The target was a BrnT family toxin, with the sequence: MEFEWDGNKRRINLQKHGLDFADAYQAFTKDAFIIADDREDYGEDRYILLGPMRERIVVIVFTVRDDVIRVISMRQANKRERKSYVQRRYGTNR

The starting binder was this nanobody, numbered sequentially along its chain: QVQLVESGGGLVQAGDSLRVSCAGSGFPFKVSNLGWFRQAPGKEREFVASINMLGLTEYADSVRGRFTISRDNAESMMYLQMNSLKPEDTAVYYCAARGGWVRVYRKPSEFDYWGQGTQVTVSS

Backbone model:
Amino acid sequence: MEFEWDGNKRRINLQKHGLDFADAYQAFTKDAFIIADDREDYGEDRYILLGPMRERIVVIVFTVRDDVIRVISMRQANKRERKSYVQRRYGTNR
Amino acid sequence: QVQLVESGGGLVQAGDSLRVSCAGSGFPFKVSNLGWFRQAPGKEREFVASINMLGLTEYADSVRGRFTISRDNAESMMYLQMNSLKPEDTAVYYCAARGGWVRVYRKPSEFDYWGQGTQVTVSS
Repeated sequence: MEFEWDGNKRRINLQKHGLDFADAYQAFTKDAFIIADDREDYGEDRYILLGPMRERIVVIVFTVRDDVIRVISMRQANKRERKSYVQRRYGTNR
Repeated sequence: QVQLVESGGGLVQAGDSLRVSCAGSGFPFKVSNLGWFRQAPGKEREFVASINMLGLTEYADSVRGRFTISRDNAESMMYLQMNSLKPEDTAVYYCAARGGWVRVYRKPSEFDYWGQGTQVTVSS
């Protein structure tokens, strides 16, 4: 699986969130949860990953083009999102 | 509406190859976990192969080395290439899908969506 991104968005995301798109691959593991991102009509299908990266939970917005993951944004999960992840991972949900 | 449609089944001789296909629609195919299961008469549905969005695969021991699962996200298709077929491979083959976690799944109860099946018959 290959990853790509817009170089300007990578720079802005690093400045804003302290997270480099080049490290996004670390979050795409068996412990990741993915849902469709239908918050707006983006003109293409977008997805949201919630999952561990190193010692934090991250939120990654991405799309898939020709079996390449295109990273759109990447940030740390907030408290509510971390709680949701823990409930999904360790609750009654498989 | 979610649809999974298998095709490509048929009658073949032992030792032959056959490729079955699954067309998916109405769900986020590209990020879904996909699987093949089979059910022979009088038996429970059993795991054959699975593939997640990262391309990680698992196979039942009985088919490892003979069967190959693959996916084509651009066409929303999943495939099972079956080589060196044996009479004991005779079954209805079902494709299945599940979203959410990026892990690999093996149990029928873990999959949310199922196709109608395609018959594969291997004569000796």

All structures and binding outcomes described here were computed, and none was measured.

The first mutant carried V31E. In the binder's CDR1, V31 had rested against the target's I34, Y47 and F62. With V31E, the binder was predicted to grip the target far worse, and the starting design remained the incumbent. The mutant could not be placed reliably on the target. A charged carboxylate was probably a poor substitute for a compact, nonpolar side chain on this hydrophobic patch.

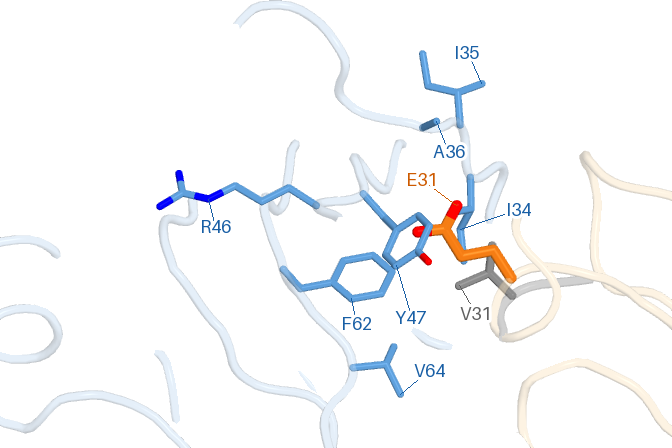
V31E, laid onto the earlier pose near target I34, Y47 and F62, with the old side chain gray, the new one orange and target residues blue. Each close-up shows one of several predicted models, with close polar atoms joined by dashes; the discussion ignores those that don't recur across predictions.

S109Q changed a CDR3 serine whose backbone had hydrogen-bonded to the target's R94. The complex was predicted to form about as readily, so the incumbent stayed. Q109 only grazed R94, which suggested that the original bond contributed little.

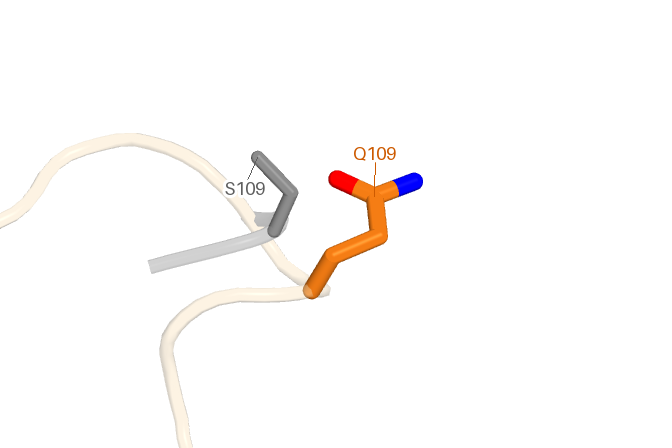
S109Q, with no target residue close enough to be drawn.

V104I lengthened a CDR3 residue that had made no lasting contact with the target. The computed outcome for engagement was an improvement, and this mutant became the incumbent. I104 had no consistent partner on the target either, so the contacts did not explain the gain.

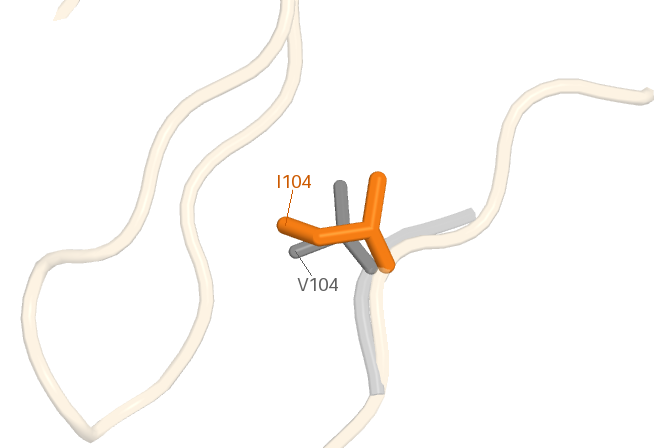
V104I, with no target residue within drawing range.

V102I was made on top of V104I. In CDR3, V102 had lain against target T29, A32 and I34, with backbone hydrogen bonds to the target's K30 and A32. The binder's modelled hold tightened, and the change was carried forward. I102 kept the nonpolar contacts and the bond to A32, touched target K30 in place of bonding to it, and reached target F28. The extra carbon probably filled this largely hydrophobic site more completely.

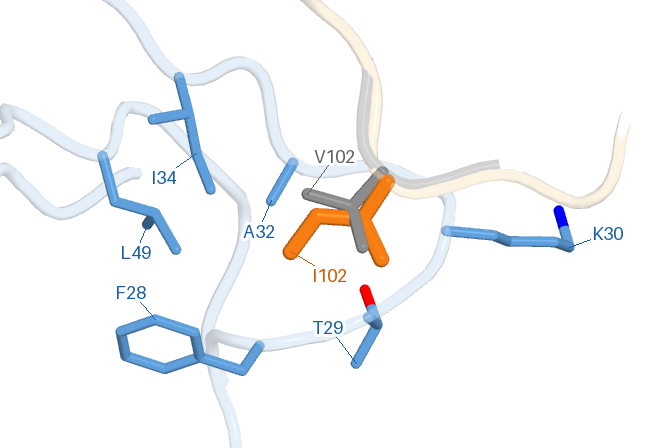
V102I among target F28, T29, K30, A32 and I34.

L54I altered a CDR2 leucine that, in the incumbent, touched the target's M1 and F28. Checked in silico, it looked like a downgrade and was dropped. I54 still met F28 but no longer reached M1. Isoleucine branches closer to the backbone than leucine does, so shape seemed to matter here even at equal size.

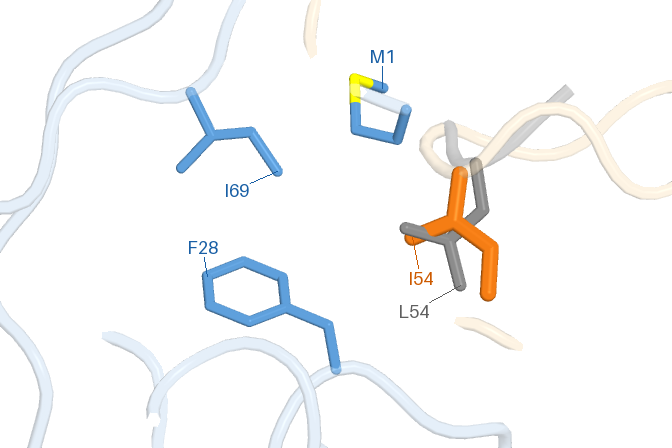
L54I beside target M1, F28 and I69.

L54W put a large aromatic ring in place of the same leucine, next to target M1 and F28. This mutant was predicted to grip far worse than the incumbent. W54 touched both residues, but the binder's M53 came away from target F28 and F62, and the binder's K30 lost its hydrogen bond to the backbone of target V64. The bulk of the ring probably kept these other residues from seating.

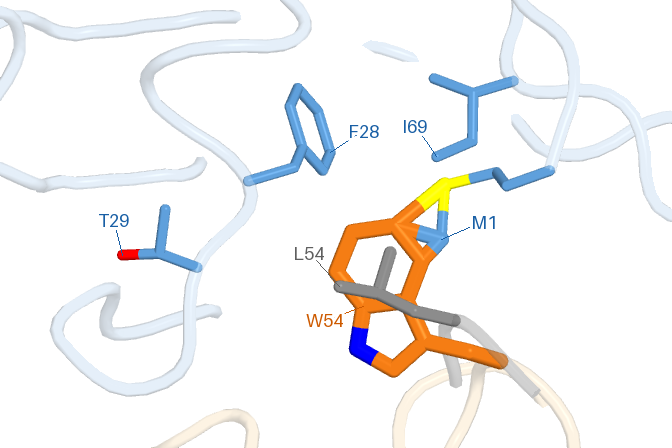
L54W beside target M1, F28, T29 and I69.

G100R added a long, charged side chain to a CDR3 position that had formed a backbone-to-backbone hydrogen bond with target I34. Upon this change, the complex was predicted to form far less readily. No dependable arrangement of the two proteins emerged. Glycine probably let the loop approach the target's strand closely, leaving little room for arginine.

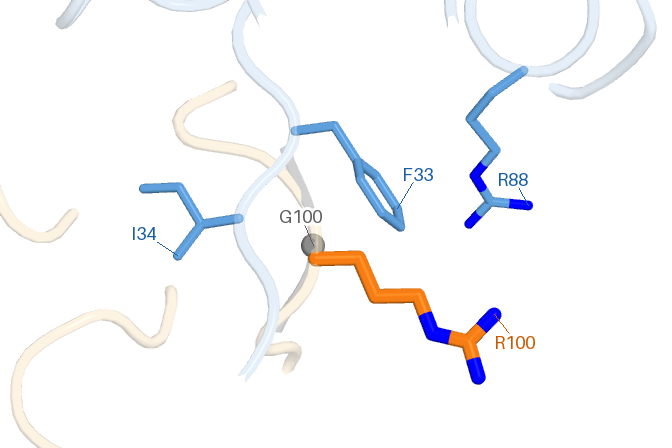
G100R near target F33, I34 and R88.

I102T replaced the CDR3 isoleucine that nestled among target F28, T29, K30, A32 and I34. The predicted result for engagement was a large loss, so I102 stayed. T102 kept the backbone bond to A32 and the contact with I34, and added hydrogen bonds to the backbones of T29 and A32. The binder's L54 and L56 picked up contacts with target T29 and K30, respectively, but neither T102 nor the binder's M53 touched target F28. The new polar bonds apparently could not repay the lost hydrophobic contact, consistent with isoleucine also outperforming valine.

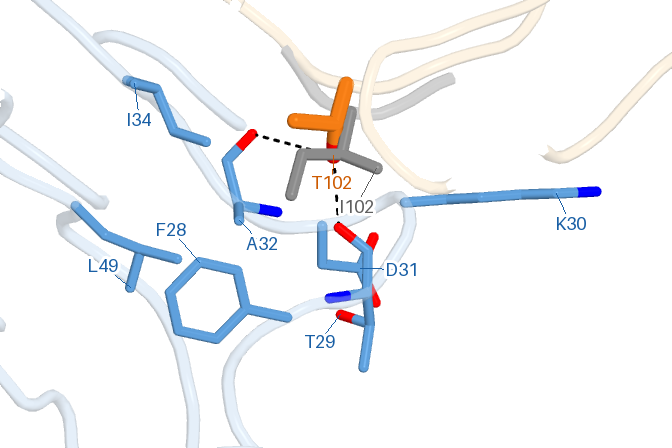
I102T among target F28, T29, A32 and I34.

R98A shortened a CDR3 arginine that had only brushed the target's R94. The computed hold on the target loosened greatly. A98 made no persistent contact, and the binder shifted. Its K30 left target V64 to lie against Y47 and form salt bridges with D38 and D45, while its V31 lost target F62. The arginine may have helped to shape CDR3, a role its slight contact with the target would not reveal.

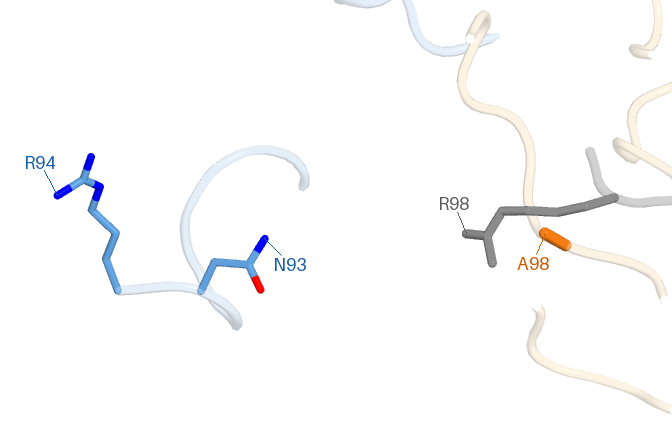
R98A near target N93 and R94.

R103W exchanged a CDR3 arginine that had leaned on target K30 while sitting near the like charge of target R89. In silico, this looked like a severe downgrade. W103 still touched K30 and the charge repulsion was gone, so the contacts did not account for the loss. A flexible, polar side chain may simply have suited this spot better than a rigid ring.

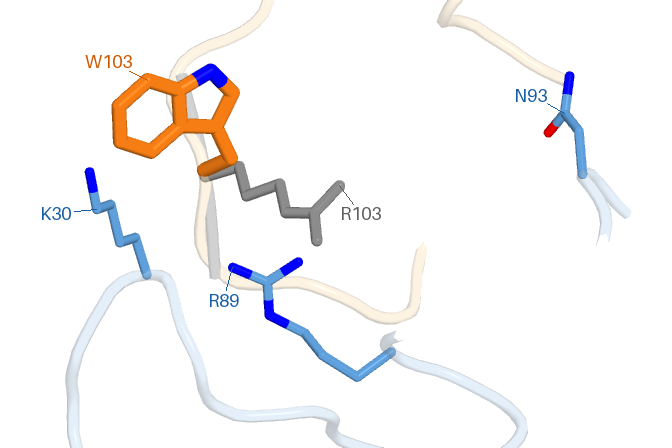
R103W near target K30, R89 and N93.

L54F returned to the CDR2 leucine that touched target M1 and F28. The mutant was predicted to grip the target far worse. F54 kept those partners and also reached target I34, F62 and I69, but CDR1 rearranged: the binder's K30 traded target V64 for a salt bridge with D45, and its V31 traded target F62 for I35. As with tryptophan, an aromatic ring seemed to fit only at the expense of contacts elsewhere.

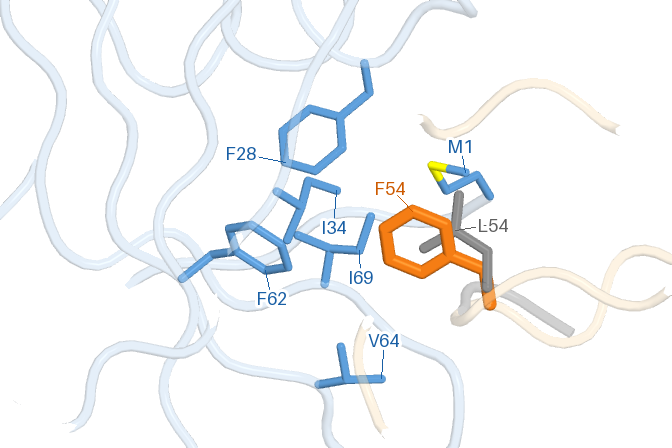
L54F, with the old binder laid onto the new pose, among target M1, F28, I34, F62 and I69.

W101I replaced the CDR3 tryptophan that had spanned target D31, A32 and F33 and the helix residues Y85, R88 and R89. The modelled complex formed far less readily, and the mutant had no trustworthy placement on the target. Isoleucine, though hydrophobic, probably could not bridge these surfaces as the broad, flat indole had. An indole also suits neighboring arginines, whose charged groups can lie against its face.

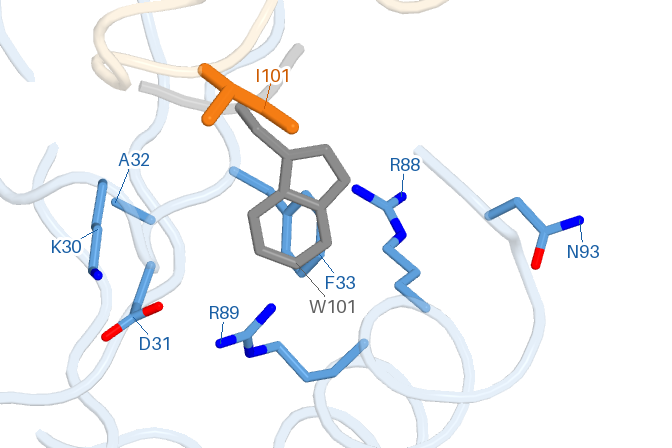
W101I among target D31, A32, F33, R88 and R89.

L54H placed a smaller, polar ring where the leucine had met target M1 and F28. The predicted outcome for engagement was a loss. H54 retained both contacts and hydrogen-bonded to the backbone of F28, but the binder's M53 lost target F28 and F62. Again the likely cost was a disturbed neighbor, although the penalty was milder than with the larger rings.

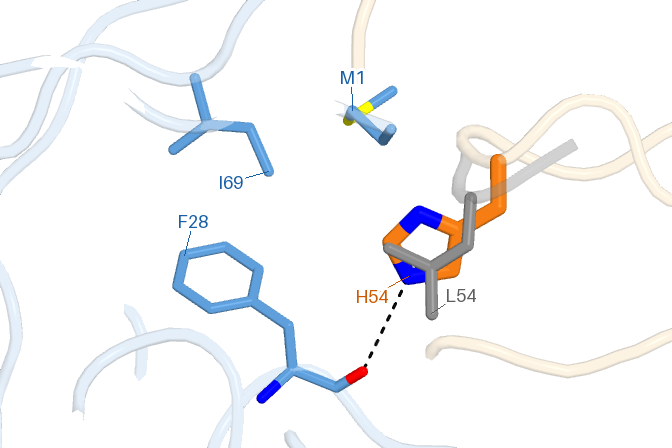
L54H beside target M1, F28 and I69.

R98W put a bulky aromatic residue in place of the CDR3 arginine that lightly touched target R94. The binder's predicted hold loosened sharply. W98 found no stable partner on the target, and so small a difference in contacts did not explain the result. Since alanine and tryptophan both fared badly, the position seemed to need something particular to arginine, perhaps its charge or hydrogen bonding.

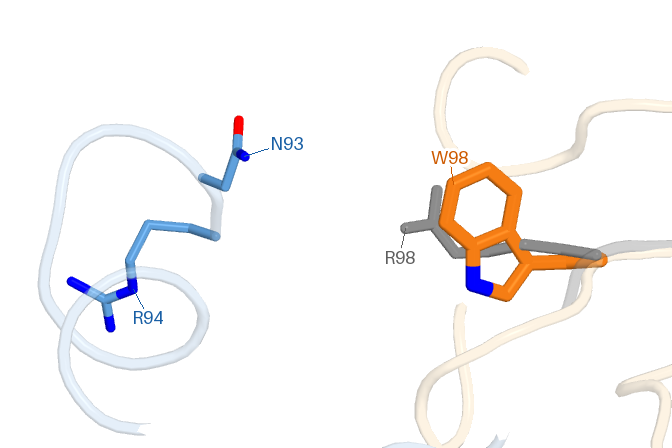
R98W near target N93 and R94.

V31L enlarged the CDR1 valine that sat against target I34, Y47 and F62, while keeping it nonpolar. Checked computationally, it looked like a major downgrade. No reliable bound structure was obtained. Taken with V31E, this suggested that the patch needed valine's compact shape as well as its hydrophobicity.

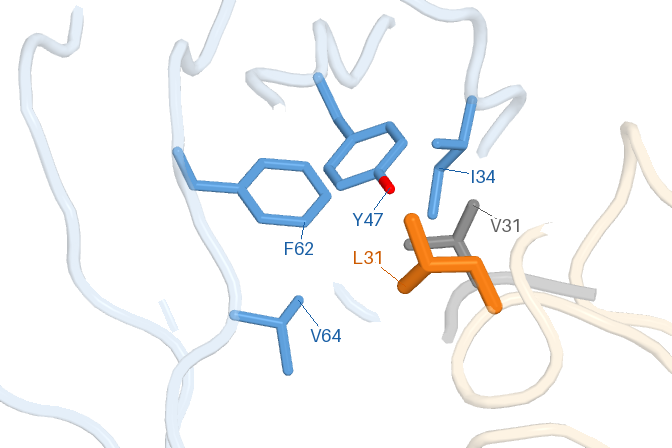
V31L among target I34, Y47, F62 and V64.

L56E introduced a negative charge at a CDR2 position that had no regular contact with the target. With L56E, the binder was predicted to grip better, and the mutant became the incumbent. E56 did not settle against the target either, but the binder's R98 now lay against target R94 and hydrogen-bonded to its backbone. The benefit may have been indirect, and the contacts did not show how a CDR2 change produced it.

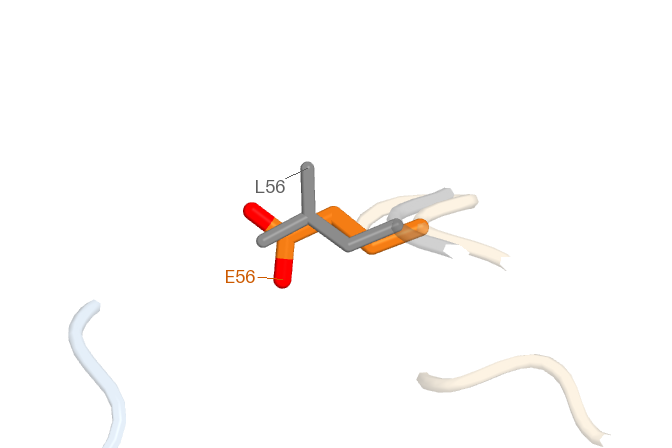
L56E, with no target residue near enough to appear.

D112Q removed the charge from a CDR3 aspartate that, in this incumbent, formed a salt bridge with target R94. The complex was predicted to form about as readily, and the change was not kept. Q112 had no sustained contact with the target, and the binder's R98 no longer rested against R94 or sat close to its like charge. Lost attraction and relieved repulsion may have cancelled, or these contacts may have mattered little.

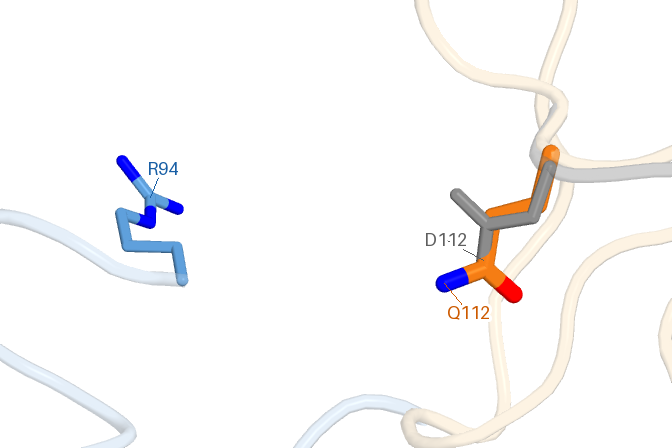
D112Q beside target R94.

The best design overall carried L56E/V102I/V104I and was predicted to bind far better than the starting nanobody, with a confidently modelled interface. Its sequence was: QVQLVESGGGLVQAGDSLRVSCAGSGFPFKVSNLGWFRQAPGKEREFVASINMLGETEYADSVRGRFTISRDNAESMMYLQMNSLKPEDTAVYYCAARGGWIRIYRKPSEFDYWGQGTQVTVSS

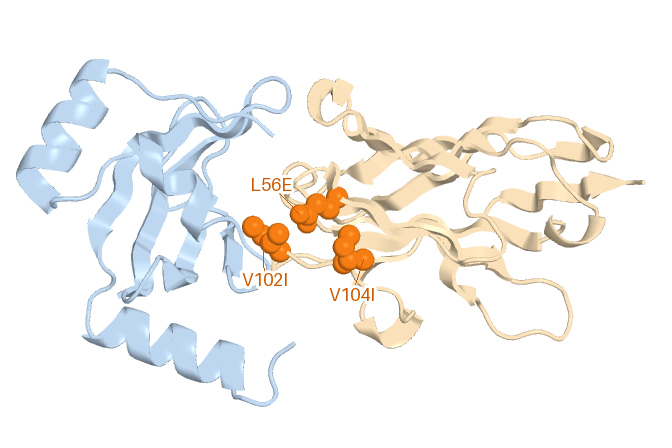
The whole final complex, with the target pale blue, the binder pale orange and the side chains of L56E/V102I/V104I as orange spheres.

The predictions favored a binder that covered the target's hydrophobic surface around F28, I34, Y47 and F62 with closely fitting nonpolar side chains. On the binder, that meant a compact valine at 31, leucine at 54 beside M53, and isoleucine at 102 in preference to valine or threonine. In CDR3, they favored glycine at 100 and the broad ring of W101 against the target's helix, with the backbones of binder residues 100 and 102 bonded to target I34 and A32. The best design also kept hydrogen bonds from its K30 to the backbone of target V64 and from its N73 to target D67, though neither position was varied.

Around that core, the predictions favored arginine at binder positions 98 and 103 despite nearby positive charges on the target, along with E56 and I104, whose benefit came without steady contact. Binder positions 109 and 112 tolerated glutamine. The changes to avoid were a longer or charged residue at 31, rings or altered branching at 54, a large side chain at 100, a smaller aliphatic one at 101 and a polar one at 102. Extra contacts at a changed residue brought no predicted gain when they came at the cost of those made by the binder's K30, V31 or M53.